# Shaping an antibody Fv against a bacterial DUF7660 domain-containing protein

The starting design is an antibody Fv whose heavy chain (HC) and light chain (LC) sit across helices and loops of a bacterial DUF7660 domain-containing protein. The target sequence may represent just one domain of that protein.

Target: MNDLDLYSSETSAVKSRHDFIEFLNNLLTDYQKTGKNWENQNLRDFLEALASYAADVDGYYQNLAKAGGEEIDADTASWRVFADMLRSATVYE

Starting design: VH: QVQLQQSGAELMKPGASVKISCKATGYFIGFGYIAWVKQRPGHGLEWIGEIDPLYGTANYNEKFKGKATFTADTSSNTAYMQLSSLTSEDSAVYYCARMRKLSKSMRYWGQGTTLTVSS VL: DIQMTQTTSSLSASLGDRVTISCRASQDIDGDLNWYQQKPDGTVKLLIYYTDYLKSGVPSRFSGSGSGTDYSLTISNLEQEDIATYFCQQAYSQPFTFGGGTKLEIK

This is the structural model for those sequences.
Amino acid sequence: MNDLDLYSSETSAVKSRHDFIEFLNNLLTDYQKTGKNWENQNLRDFLEALASYAADVDGYYQNLAKAGGEEIDADTASWRVFADMLRSATVYE
Amino acid sequence: QVQLQQSGAELMKPGASVKISCKATGYFIGFGYIAWVKQRPGHGLEWIGEIDPLYGTANYNEKFKGKATFTADTSSNTAYMQLSSLTSEDSAVYYCARMRKLSKSMRYWGQGTTLTVSS
Amino acid sequence: DIQMTQTTSSLSASLGDRVTISCRASQDIDGDLNWYQQKPDGTVKLLIYYTDYLKSGVPSRFSGSGSGTDYSLTISNLEQEDIATYFCQQAYSQPFTFGGGTKLEIK
């Protein structure tokens, strides 16, 4: 059994405000426990990464669709898209 | 942990071409630019340019246009630099580095690849 | 191209000393200045970005300062492992140019 998949930073299951709140709590716990493993550990670096990833995220969704995965429109706001941006901003440069 | 592993030292003849690889582990290579830097003995560091591995788009220092060509393969998590029409001036240590896309700091460096061009 | 000048090419100091390495840009670079350490084995690491931000994992005895055209790296309480060459680099405009380096040796 892979218990980590239910509470990992997996964002594809984030569909509601409730799911997003749970995601944020898990992200905070990840920061508190293993935040030294984040690339972007201060607010300046995190906000810069968030902006940079938001500008690029359409490319990632296009590649996902080309690989036979889920089709996601980066310009349609959703809880999943916001969660993707926040999760990737922990390590994006 | 983020690491960039470069291909080994090369001994080449003038006029040849060489391709240096830079394999990323510990992160997806599309999460940052890959920059390339030249260091000759007795000279400083020179930024050759960078590639966005996500889109395959590159920016080159004008000095190296026509000399260097960047590619990347996200499926192997590897970036490449090809140097063409080699001369003795191309003898150097070459580094790849993970470069931040907006602020351009080179935050993780490969171990370097020594290129020697001699007749 | 923006020229980056490190006027001191080599520098000797004793363990425990405070040393300061200077870097001057040929024009205002608005704080877009990074510092790198190259160890004798060729290993390169980022120390400081955007003038005075410390890269995670870098000891706090390293600090940066400056503005406009004039920048400095300070190493307090010098240790044996600080034997290296230190390079500044501007990230303000392409091509992103480096200083000539300052080689630090321990007496």
């Amino acid at each position: 059994m892979n218990d980590l998949d239910l509470y990992s930073s997996e964002t594809s299951a984030v569909k509601s405000r409730h799911d997003f709140i749970e995601f944020l709590n898990n992200l905070l716990t990840d920061y508190q426990k293993t935040g030294k493993n984040w690339e972007n550990q201060n607010l300046r670096d995190f906000l810069e990464a968030l902006a940079s990833y938001a500008a690029d995220v359409d490319g990632y969704y296009q590649n996902l669709a080309k690989a036979g995965g889920e089709e996601i429109d980066a310009d349609t706001a959703s809880w999943r898209v916001f969660a993707d941006m926040l999760r990737s901003a922990t390590v994006y440069e | 942990q983020v690491q960039l592993q470069q291909s080994g030292a090369e001994l080449m003849k003038p006029g040849a071409s060489v391709k240096i690889s830079c394999k990323a582990t510990g992160y997806f290579i599309g999460f940052g630019y890959i920059a390339w830097v030249k260091q000759r003995p007795g000279h400083g560091l020179e930024w050759i340019g960078e590639i966005d591995p996500l889109y395959g788009t590159a920016n080159y220092n004008e000095k190296f246009k026509g000399k260097a060509t960047f590619t990347a393969d996200t499926s192997s998590n590897t970036a490449y630099m090809q140097l063409s029409s080699l001369t003795s001036e191309d003898s150097a240590v070459y580094y790849c580095a993970r470069m931040r896309k907006l602020s351009k700091s080179m935050r993780y460096w490969g171990q370097g690849t020594t290129l020697t061009v001699s007749s | 191209d923006i020229q980056m000048t490190q006027t001191t090419s080599s520098l000797s100091a004793s363990l425990g000393d405070r040393v300061t390495i200077s870097c001057r840009a040929s024009q205002d670079i608005d704080g877009d200045l990074n510092w790198y350490q190259q160890k004798p084995d060729g290993t390169v690491k980022l120390l400081i970005y955007y003038t005075d931000y410390l890269k995670s994992g870098v000891p706090s005895r390293f600090s940066g300062s400056g503005s406009g055209t004039d920048y400095s790296l300070t190493i307090s309480n010098l240790e044996q492992e600080d034997i290296a060459t230190y390079f500044c680099q501007q990230a303000y405009s392409q091509p992103f140019t480096f200083g000539g380096g300052t080689k630090l040796e321990i007496k």

Residues are numbered sequentially along each chain, not by an antibody scheme. Binder residues carry the label HC or LC, and unlabelled residues belong to the target. All structures and binding outcomes here are computed, not measured.

CDR-H3 faces an acidic surface, where HC Arg98, HC Arg100, HC Lys101 and HC Arg107 form salt bridges among Glu39, Asp45, Glu48, Asp56 and Glu93. CDR-H1 lies against Tyr60, Val91 and Tyr92, with CDR-H2 beside Asp56. Three LC tyrosines cover Asn42, Arg44 and Asp45.

Each step applies one or more swaps to the working design, the best predicted so far, and is judged against it.

## Step 1. HC Tyr55Arg

HC Tyr55, in CDR-H2, hydrogen-bonds to the Asp56 backbone and rests on Gly59. With arginine there, the variant comes out far behind in the prediction and is dropped. It has no reliable pose, so contacts cannot explain the loss.

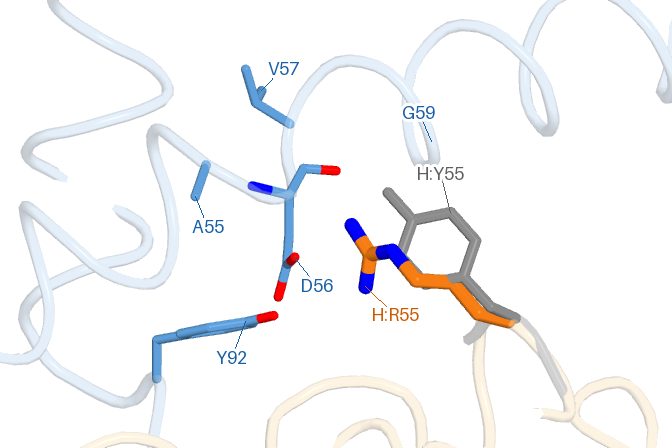
HC Tyr55Arg overlaid on the earlier pose, with the old side chain gray, the new one orange, and target residues including Asp56 and Gly59 blue. In every panel, a dashed line is a polar contact in that particular model; the text follows the consensus of the predictions, so the two can differ.

## Step 2. HC Gly32Asn, HC Tyr55Trp and HC Arg100Lys

HC Gly32 grazes Glu93, and HC Tyr55 meets Asp56 and Gly59. HC Arg100 pairs with Glu48, hydrogen-bonds to Asn40 and the Asp45 backbone, and touches Glu93. The prediction puts this variant far behind, and the starting design stays. No dependable pose emerges. Lysine may be unable to reproduce arginine's spread of hydrogen bonds, but any of the swaps could be responsible.

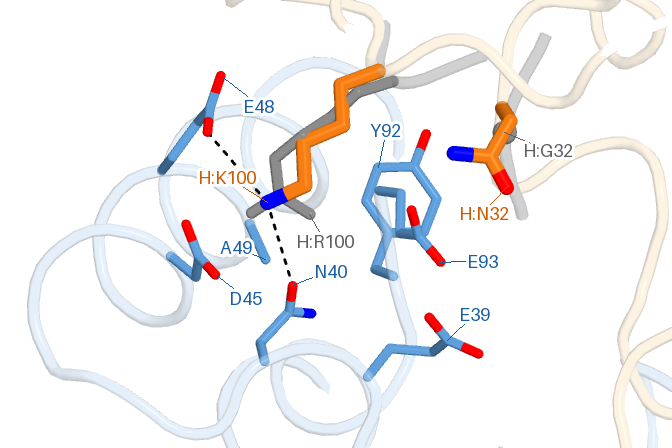
HC Arg100Lys and HC Gly32Asn with Asn40, Asp45, Glu48 and Glu93.

## Step 3. HC Phe31Gln, HC Arg100Ala and HC Ser105Val

HC Phe31 nestles among Tyr53, Tyr60, Ser88, Val91 and Tyr92. HC Arg100 holds its network around Glu48, while HC Ser105 makes no lasting contact. The trio comes out far behind in the prediction and is discarded. Its placement is uncertain, though removing both an aromatic ring and a salt bridge is plausibly costly.

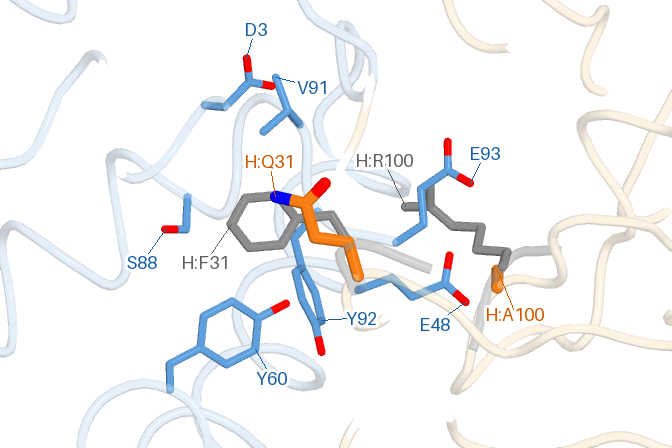
HC Phe31Gln and HC Arg100Ala with Glu48, Tyr60, Val91 and Tyr92.

## Step 4. HC Gly30Thr, HC Tyr108Gly and LC Ser93Asn

HC Gly30, in CDR-H1, bonds to Tyr60 through its backbone. HC Tyr108, in CDR-H3, hydrogen-bonds to Glu39, and LC Ser93, in CDR-L3, has no regular partner. This combination comes out ahead in the prediction and becomes the working design.

HC Thr30 keeps the backbone bond, leans on Tyr60 and adds hydrogen bonds to Asp3 and Tyr60. Nearby, HC Tyr27 gains Glu93, and HC Phe31 exchanges Tyr53 for Asp3. Neither HC Gly108 nor LC Asn93 engages the target. Threonine's hydroxyl is a likely contributor, but its effect is not isolated.

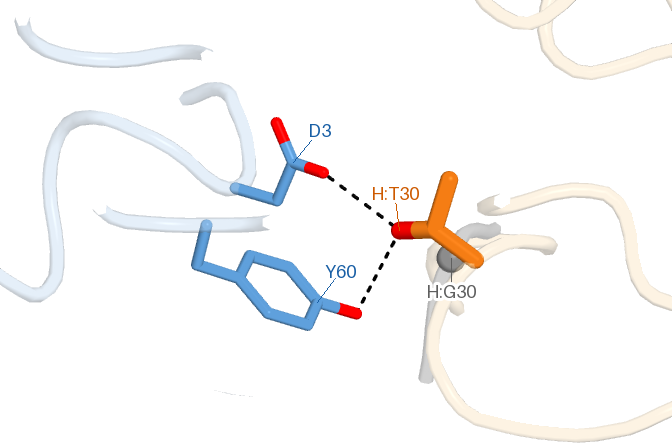
HC Gly30Thr with Asp3 and Tyr60.

## Step 5. HC Arg98Ile, HC Ser103Asn and LC Ser56Asp

HC Arg98 bridges Glu39 and Glu93, HC Ser103 hydrogen-bonds to Glu48, and LC Ser56 brushes Gln41. In the prediction the variant falls behind, so it is set aside. HC Ile98 merely rests on Glu93, HC Asn103 hardly reaches Glu48, and LC Asp56 contacts Gln41 close to the negative Asp45. Lost polar bonds and added repulsion probably combine.

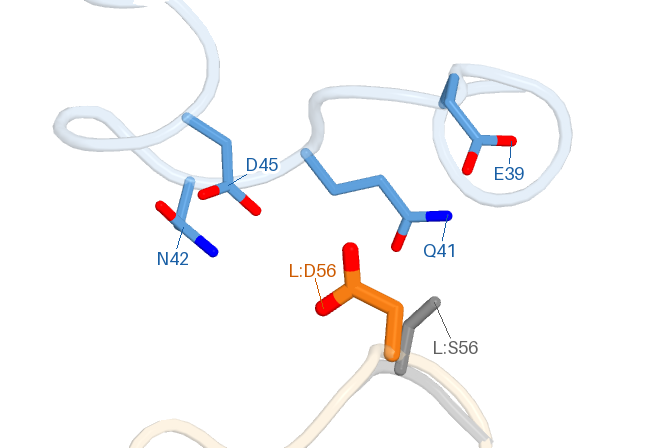
LC Ser56Asp with Glu39, Gln41, Asn42 and Asp45.

## Step 6. HC Phe28Tyr, HC Tyr55Leu and LC Tyr49Trp

HC Phe28 now lies on Asp3, and HC Tyr55 only skims Ala55, Asp56 and Gly59. The framework residue LC Tyr49 hydrogen-bonds to Asn42 and Asp45. These swaps land far behind in the prediction and are not kept. Tryptophan lacks tyrosine's hydroxyl, but without a trustworthy pose the cause remains open.

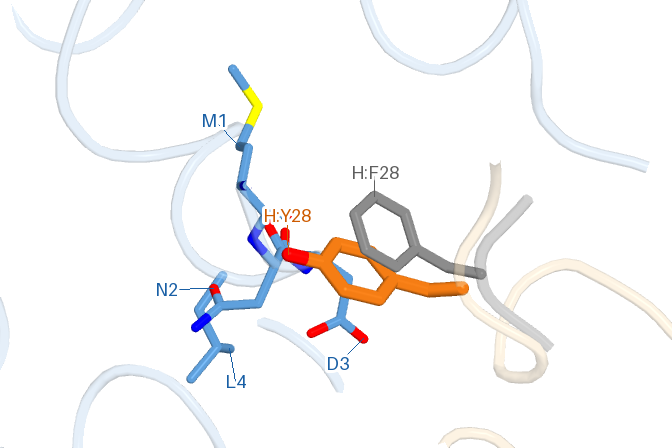
HC Phe28Tyr overlaid on the earlier pose, beside Met1, Asn2, Asp3 and Leu4.

## Step 7. HC Phe31Arg

The ring of HC Phe31 contacts Asp3, Tyr60, Val91 and Tyr92, while its backbone bonds to that of Glu93. Arginine comes out ahead in the prediction and joins the working design.

HC Arg31 gives up Tyr60, retains the other contacts and adds a salt bridge to Asp3. HC Thr30 loses its bond to Asp3, and HC Tyr27 its hold on Glu93. Arginine probably suits this mixed site because its long hydrocarbon stem can pack while its charged tip meets the carboxylate.

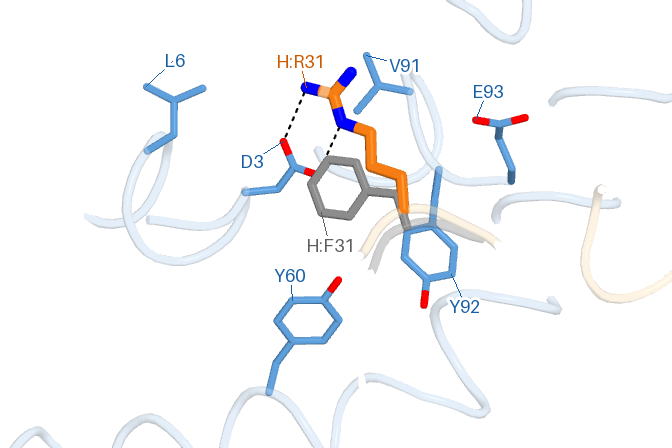
HC Phe31Arg with Asp3, Tyr60, Val91, Tyr92 and Glu93.

## Step 8. HC Gly32Ser, HC Tyr55Arg and LC Phe96Leu

HC Gly32 just reaches Glu93, HC Tyr55 contacts Gly59 and the Asp56 backbone, and LC Phe96 has no stable target contact. The prediction places the variant ahead, and all three swaps are carried forward.

HC Arg55 forms salt bridges with Asp56 and Asp58 and bonds to the Ala55 backbone. HC Ser32 settles against Glu93, the HC Thr30 backbone gains a bond to Tyr92, and HC Arg107 pairs with Glu39. The same arginine fares badly in step 1, so its value apparently depends on the accompanying swaps, those adopted earlier, or both.

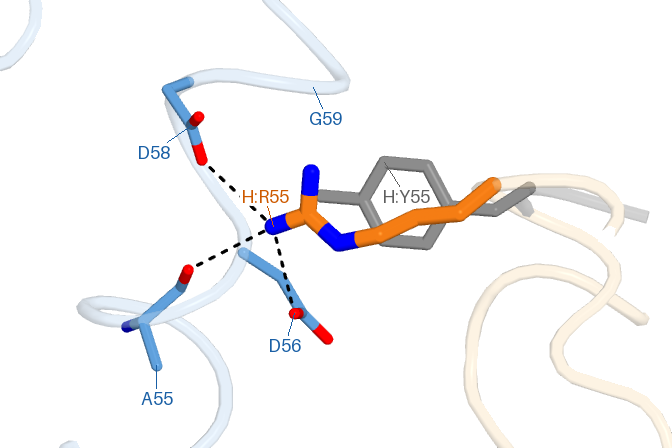
HC Tyr55Arg with Ala55, Asp56, Asp58 and Gly59.

## Step 9. HC Tyr27Glu, HC Arg55Ile and HC Arg107Pro

HC Tyr27 lightly touches Glu93. HC Arg55 pairs with Asp56 and Asp58, and HC Arg107 with Glu39 and Asp45. The variant finishes far behind in the prediction, leaving the working design unchanged. No pose is convincing. Removing two positive charges and adding a negative one probably suits this acidic surface poorly, and proline may also distort CDR-H3.

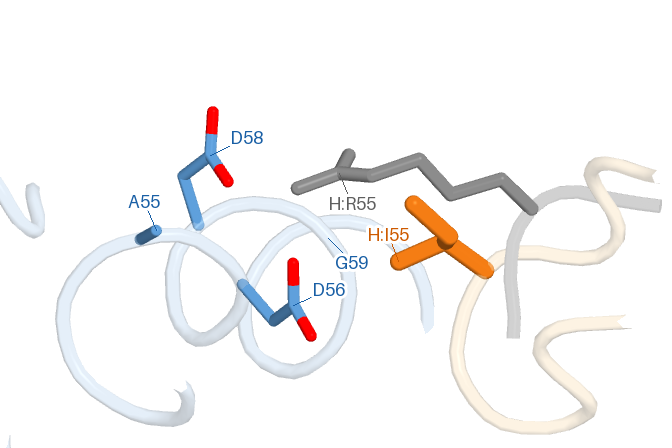
HC Arg55Ile with Ala55, Asp56, Asp58 and Gly59.

## Step 10. HC Arg55Val

This swap changes only HC Arg55, the partner of Asp56, Asp58 and the Ala55 backbone. Valine comes out behind in the prediction, so arginine stays. The short, neutral side chain makes no lasting contact, and HC Thr30 loses its bond to Tyr92. The comparison shows that arginine contributes in this setting, probably through its reach and charge.

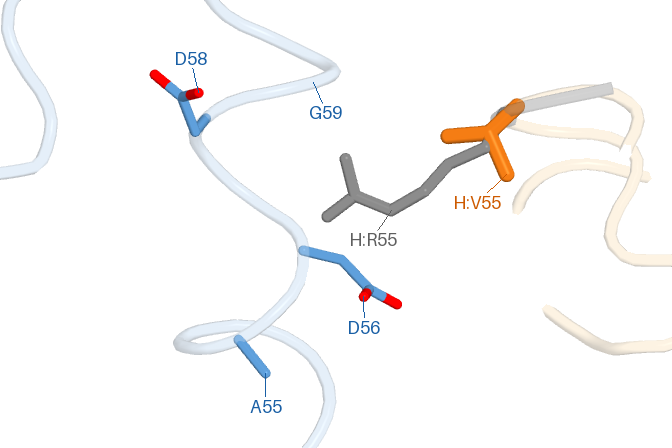
HC Arg55Val with Ala55, Asp56, Asp58 and Gly59.

## Step 11. HC Leu54Ile

HC Leu54, in CDR-H2, lies against Asp56 and Tyr60. Its isomer ends up behind in the prediction and is not adopted. Isoleucine touches the same residues, while HC Tyr27 gains a bond to Glu93 and HC Thr30 loses one to Tyr92. These contacts do not clearly explain the result, although branching nearer the backbone may alter the fit.

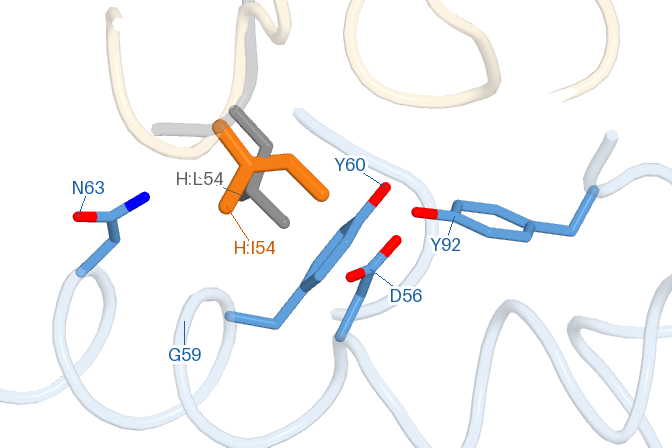
HC Leu54Ile with Asp56, Tyr60 and Tyr92.

## Step 12. HC Arg100Asn, HC Ser103Tyr and LC Tyr50Gln

HC Arg100 and HC Ser103 both grip Glu48, with the arginine also reaching Asn40, Asp45 and Glu93. LC Tyr50, in CDR-L2, rests on Arg44. Together the swaps come out far behind in the prediction and are dropped.

HC Asn100 bonds only to the Glu93 backbone, HC Tyr103 touches Glu48 without hydrogen bonding, and LC Gln50 disengages. CDR-H1 also loses contacts with Tyr60 and Tyr92. Dismantling the polar network around Glu48 is a likely part of the cost.

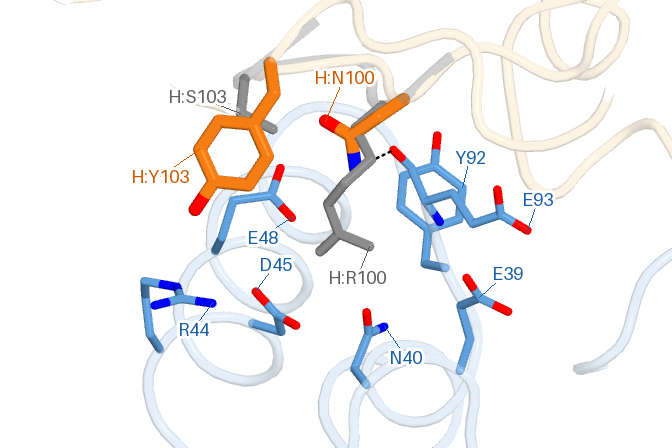
HC Arg100Asn and HC Ser103Tyr with Asn40, Asp45, Glu48 and Glu93.

## Step 13. HC Arg55Val, HC Arg107Met and LC Ser56Glu

Between them, the two arginines engage Asp56, Asp58, Glu39 and Asp45, while LC Ser56 grazes Gln41. The prediction leaves this variant far behind, and the working design stands.

HC Val55 has no partner, HC Met107 lies on Glu93, and LC Glu56 touches Gln41. HC Thr30 loses its bonds to Tyr60 and Tyr92. The drop exceeds that for valine alone, suggesting a further cost from the other swaps, both of which make the binder more negative.

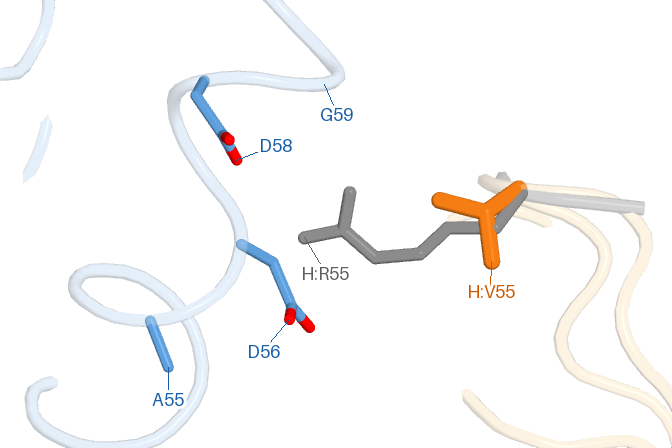
HC Arg55Val beside Ala55, Asp56, Asp58 and Gly59.

## Step 14. HC Leu102Asn

HC Leu102, in CDR-H3, lies along a helix at Glu48, Ala51 and Ser52. Asparagine comes out about level in the prediction, and leucine is retained. HC Asn102 contacts only Glu48, which suggests that the packing against Ala51 and Ser52 adds little.

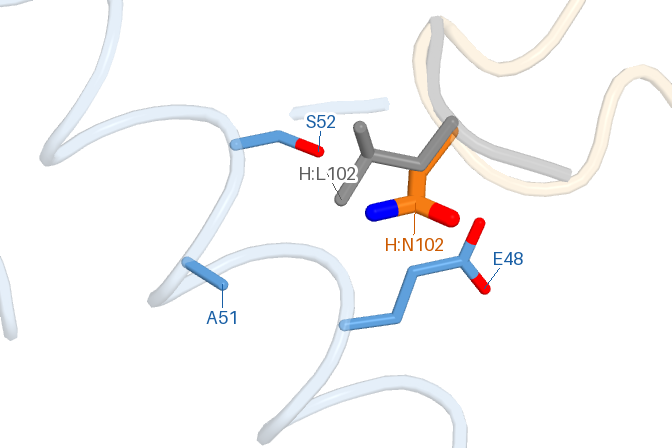
HC Leu102Asn with Glu48, Ala51 and Ser52.

## Step 15. HC Phe28Leu, HC Arg31Glu and LC Tyr49Asp

HC Phe28 covers Met1, Asn2 and Asp3. HC Arg31 pairs with Asp3 and touches Val91 and Tyr92, while LC Tyr49 bonds to Asn42 and Asp45. This set falls far behind in the prediction and is discarded.

HC Leu28 reaches only Asp3, and HC Glu31 puts a negative charge beside that same residue. LC Asp49 gains a salt bridge to Arg44 but sits near Asp45. Repulsion and reduced packing probably outweigh the new pairing.

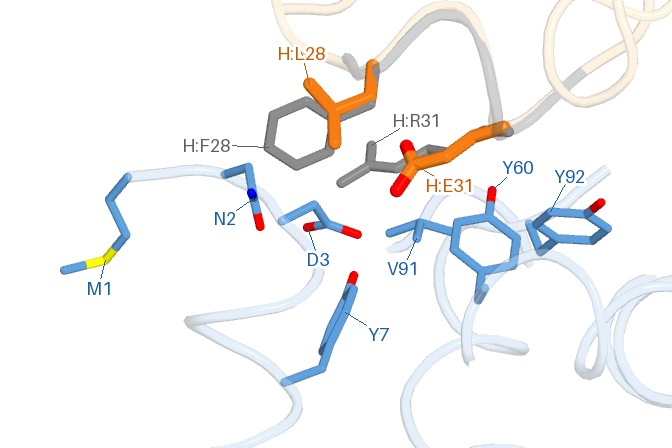
HC Arg31Glu and HC Phe28Leu with Met1, Asn2, Asp3 and Tyr92.

## Step 16. HC Arg100Lys, HC Lys101Arg and LC Tyr53Trp

HC Arg100 links Asn40, Asp45, Glu48 and Glu93. HC Lys101 pairs with Asp56 and bonds to Tyr92 and Glu93, and LC Tyr53 leans on Arg44. The variant comes out far behind in the prediction, so none of the swaps is kept.

The new residues preserve most contacts, but HC Lys100 misses the Asp45 backbone. Elsewhere, HC Thr30 loses Tyr92 and HC Arg55 loses Ala55. These small changes hardly account for so large a drop. Conserving charge and aromatic character evidently does not guarantee an equivalent design.

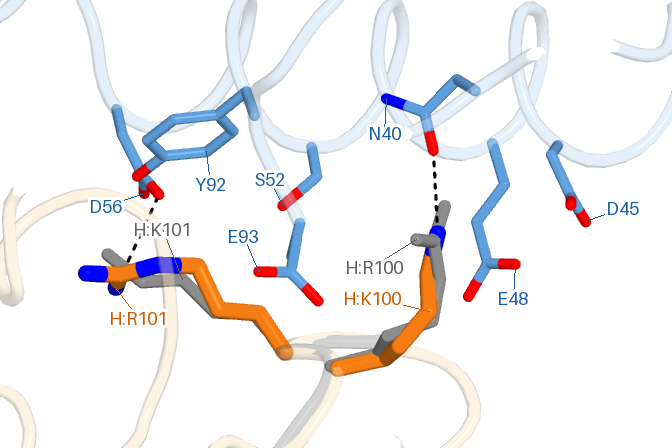
HC Arg100Lys and HC Lys101Arg with Asp45, Glu48, Asp56, Tyr92 and Glu93.

## Step 17. HC Phe28Pro, HC Arg31Gln and LC Asn93Ser

HC Phe28 spans Met1 to Asp3, HC Arg31 engages Asp3 and Val91 to Glu93, and LC Asn93 has no consistent contact. In the prediction these swaps come out behind, and they are set aside. HC Pro28 touches only Met1, HC Gln31 loses Asp3 and Val91, and LC Ser93 remains unengaged. A looser hold on the start of the target chain is the likely cause.

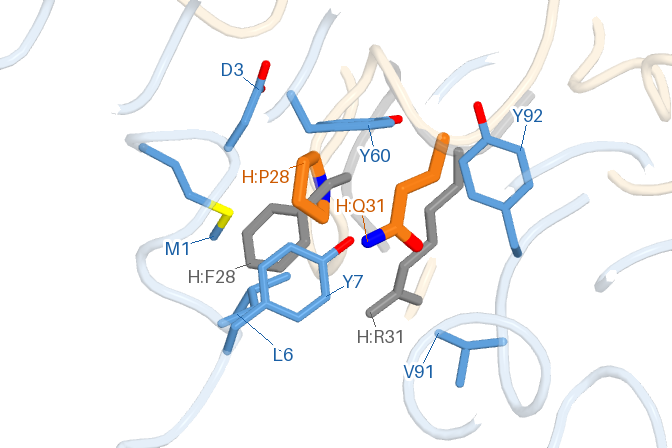
HC Arg31Gln and HC Phe28Pro with Met1, Asp3, Val91 and Tyr92.

## The final design

The working design from step 8 is the best overall, coming out far ahead of the start in the prediction with a confidently modelled interface. It carries HC Gly30Thr, HC Phe31Arg, HC Gly32Ser, HC Tyr55Arg, HC Tyr108Gly, LC Ser93Asn and LC Phe96Leu.

Final design: VH: QVQLQQSGAELMKPGASVKISCKATGYFITRSYIAWVKQRPGHGLEWIGEIDPLRGTANYNEKFKGKATFTADTSSNTAYMQLSSLTSEDSAVYYCARMRKLSKSMRGWGQGTTLTVSS VL: DIQMTQTTSSLSASLGDRVTISCRASQDIDGDLNWYQQKPDGTVKLLIYYTDYLKSGVPSRFSGSGSGTDYSLTISNLEQEDIATYFCQQAYNQPLTFGGGTKLEIK

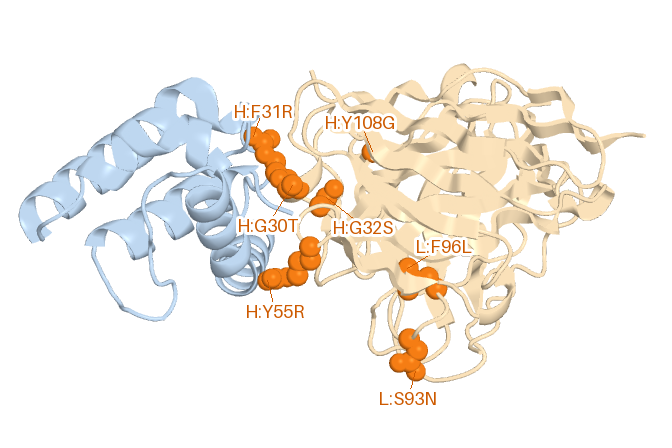
The final complex, with the target pale blue, the binder pale orange, and side chains that differ from the start as orange spheres.

## What this target wants from a binder

The predictions favor long, positive side chains placed against the target's carboxylates. Single swaps support HC Arg31 at Asp3 and HC Arg55 at Asp56 and Asp58, although the latter is harmful when added alone to the starting design. Combined swaps suggest keeping HC Arg98, HC Arg100, HC Lys101 and HC Arg107 against Glu39, Asp45, Glu48, Asp56 and Glu93.

Around these charges, the favored design uses small hydroxyl side chains, with HC Thr30 at Tyr60 and HC Ser103 at Glu48. Aromatic rings complete the interface: HC Phe28 covers Met1 to Asp3, while LC Tyr49, LC Tyr50 and LC Tyr53 cover Asn42, Arg44 and Asp45. Evidence for both groups comes from contacts and combined swaps. Leucine is preferred to isoleucine at HC position 54, whereas HC position 102 accepts leucine or asparagine.

The predictions argue against placing acidic residues near Asp3 or Asp45, replacing salt-bridging arginines with neutral residues, and assuming that chemically similar side chains are interchangeable.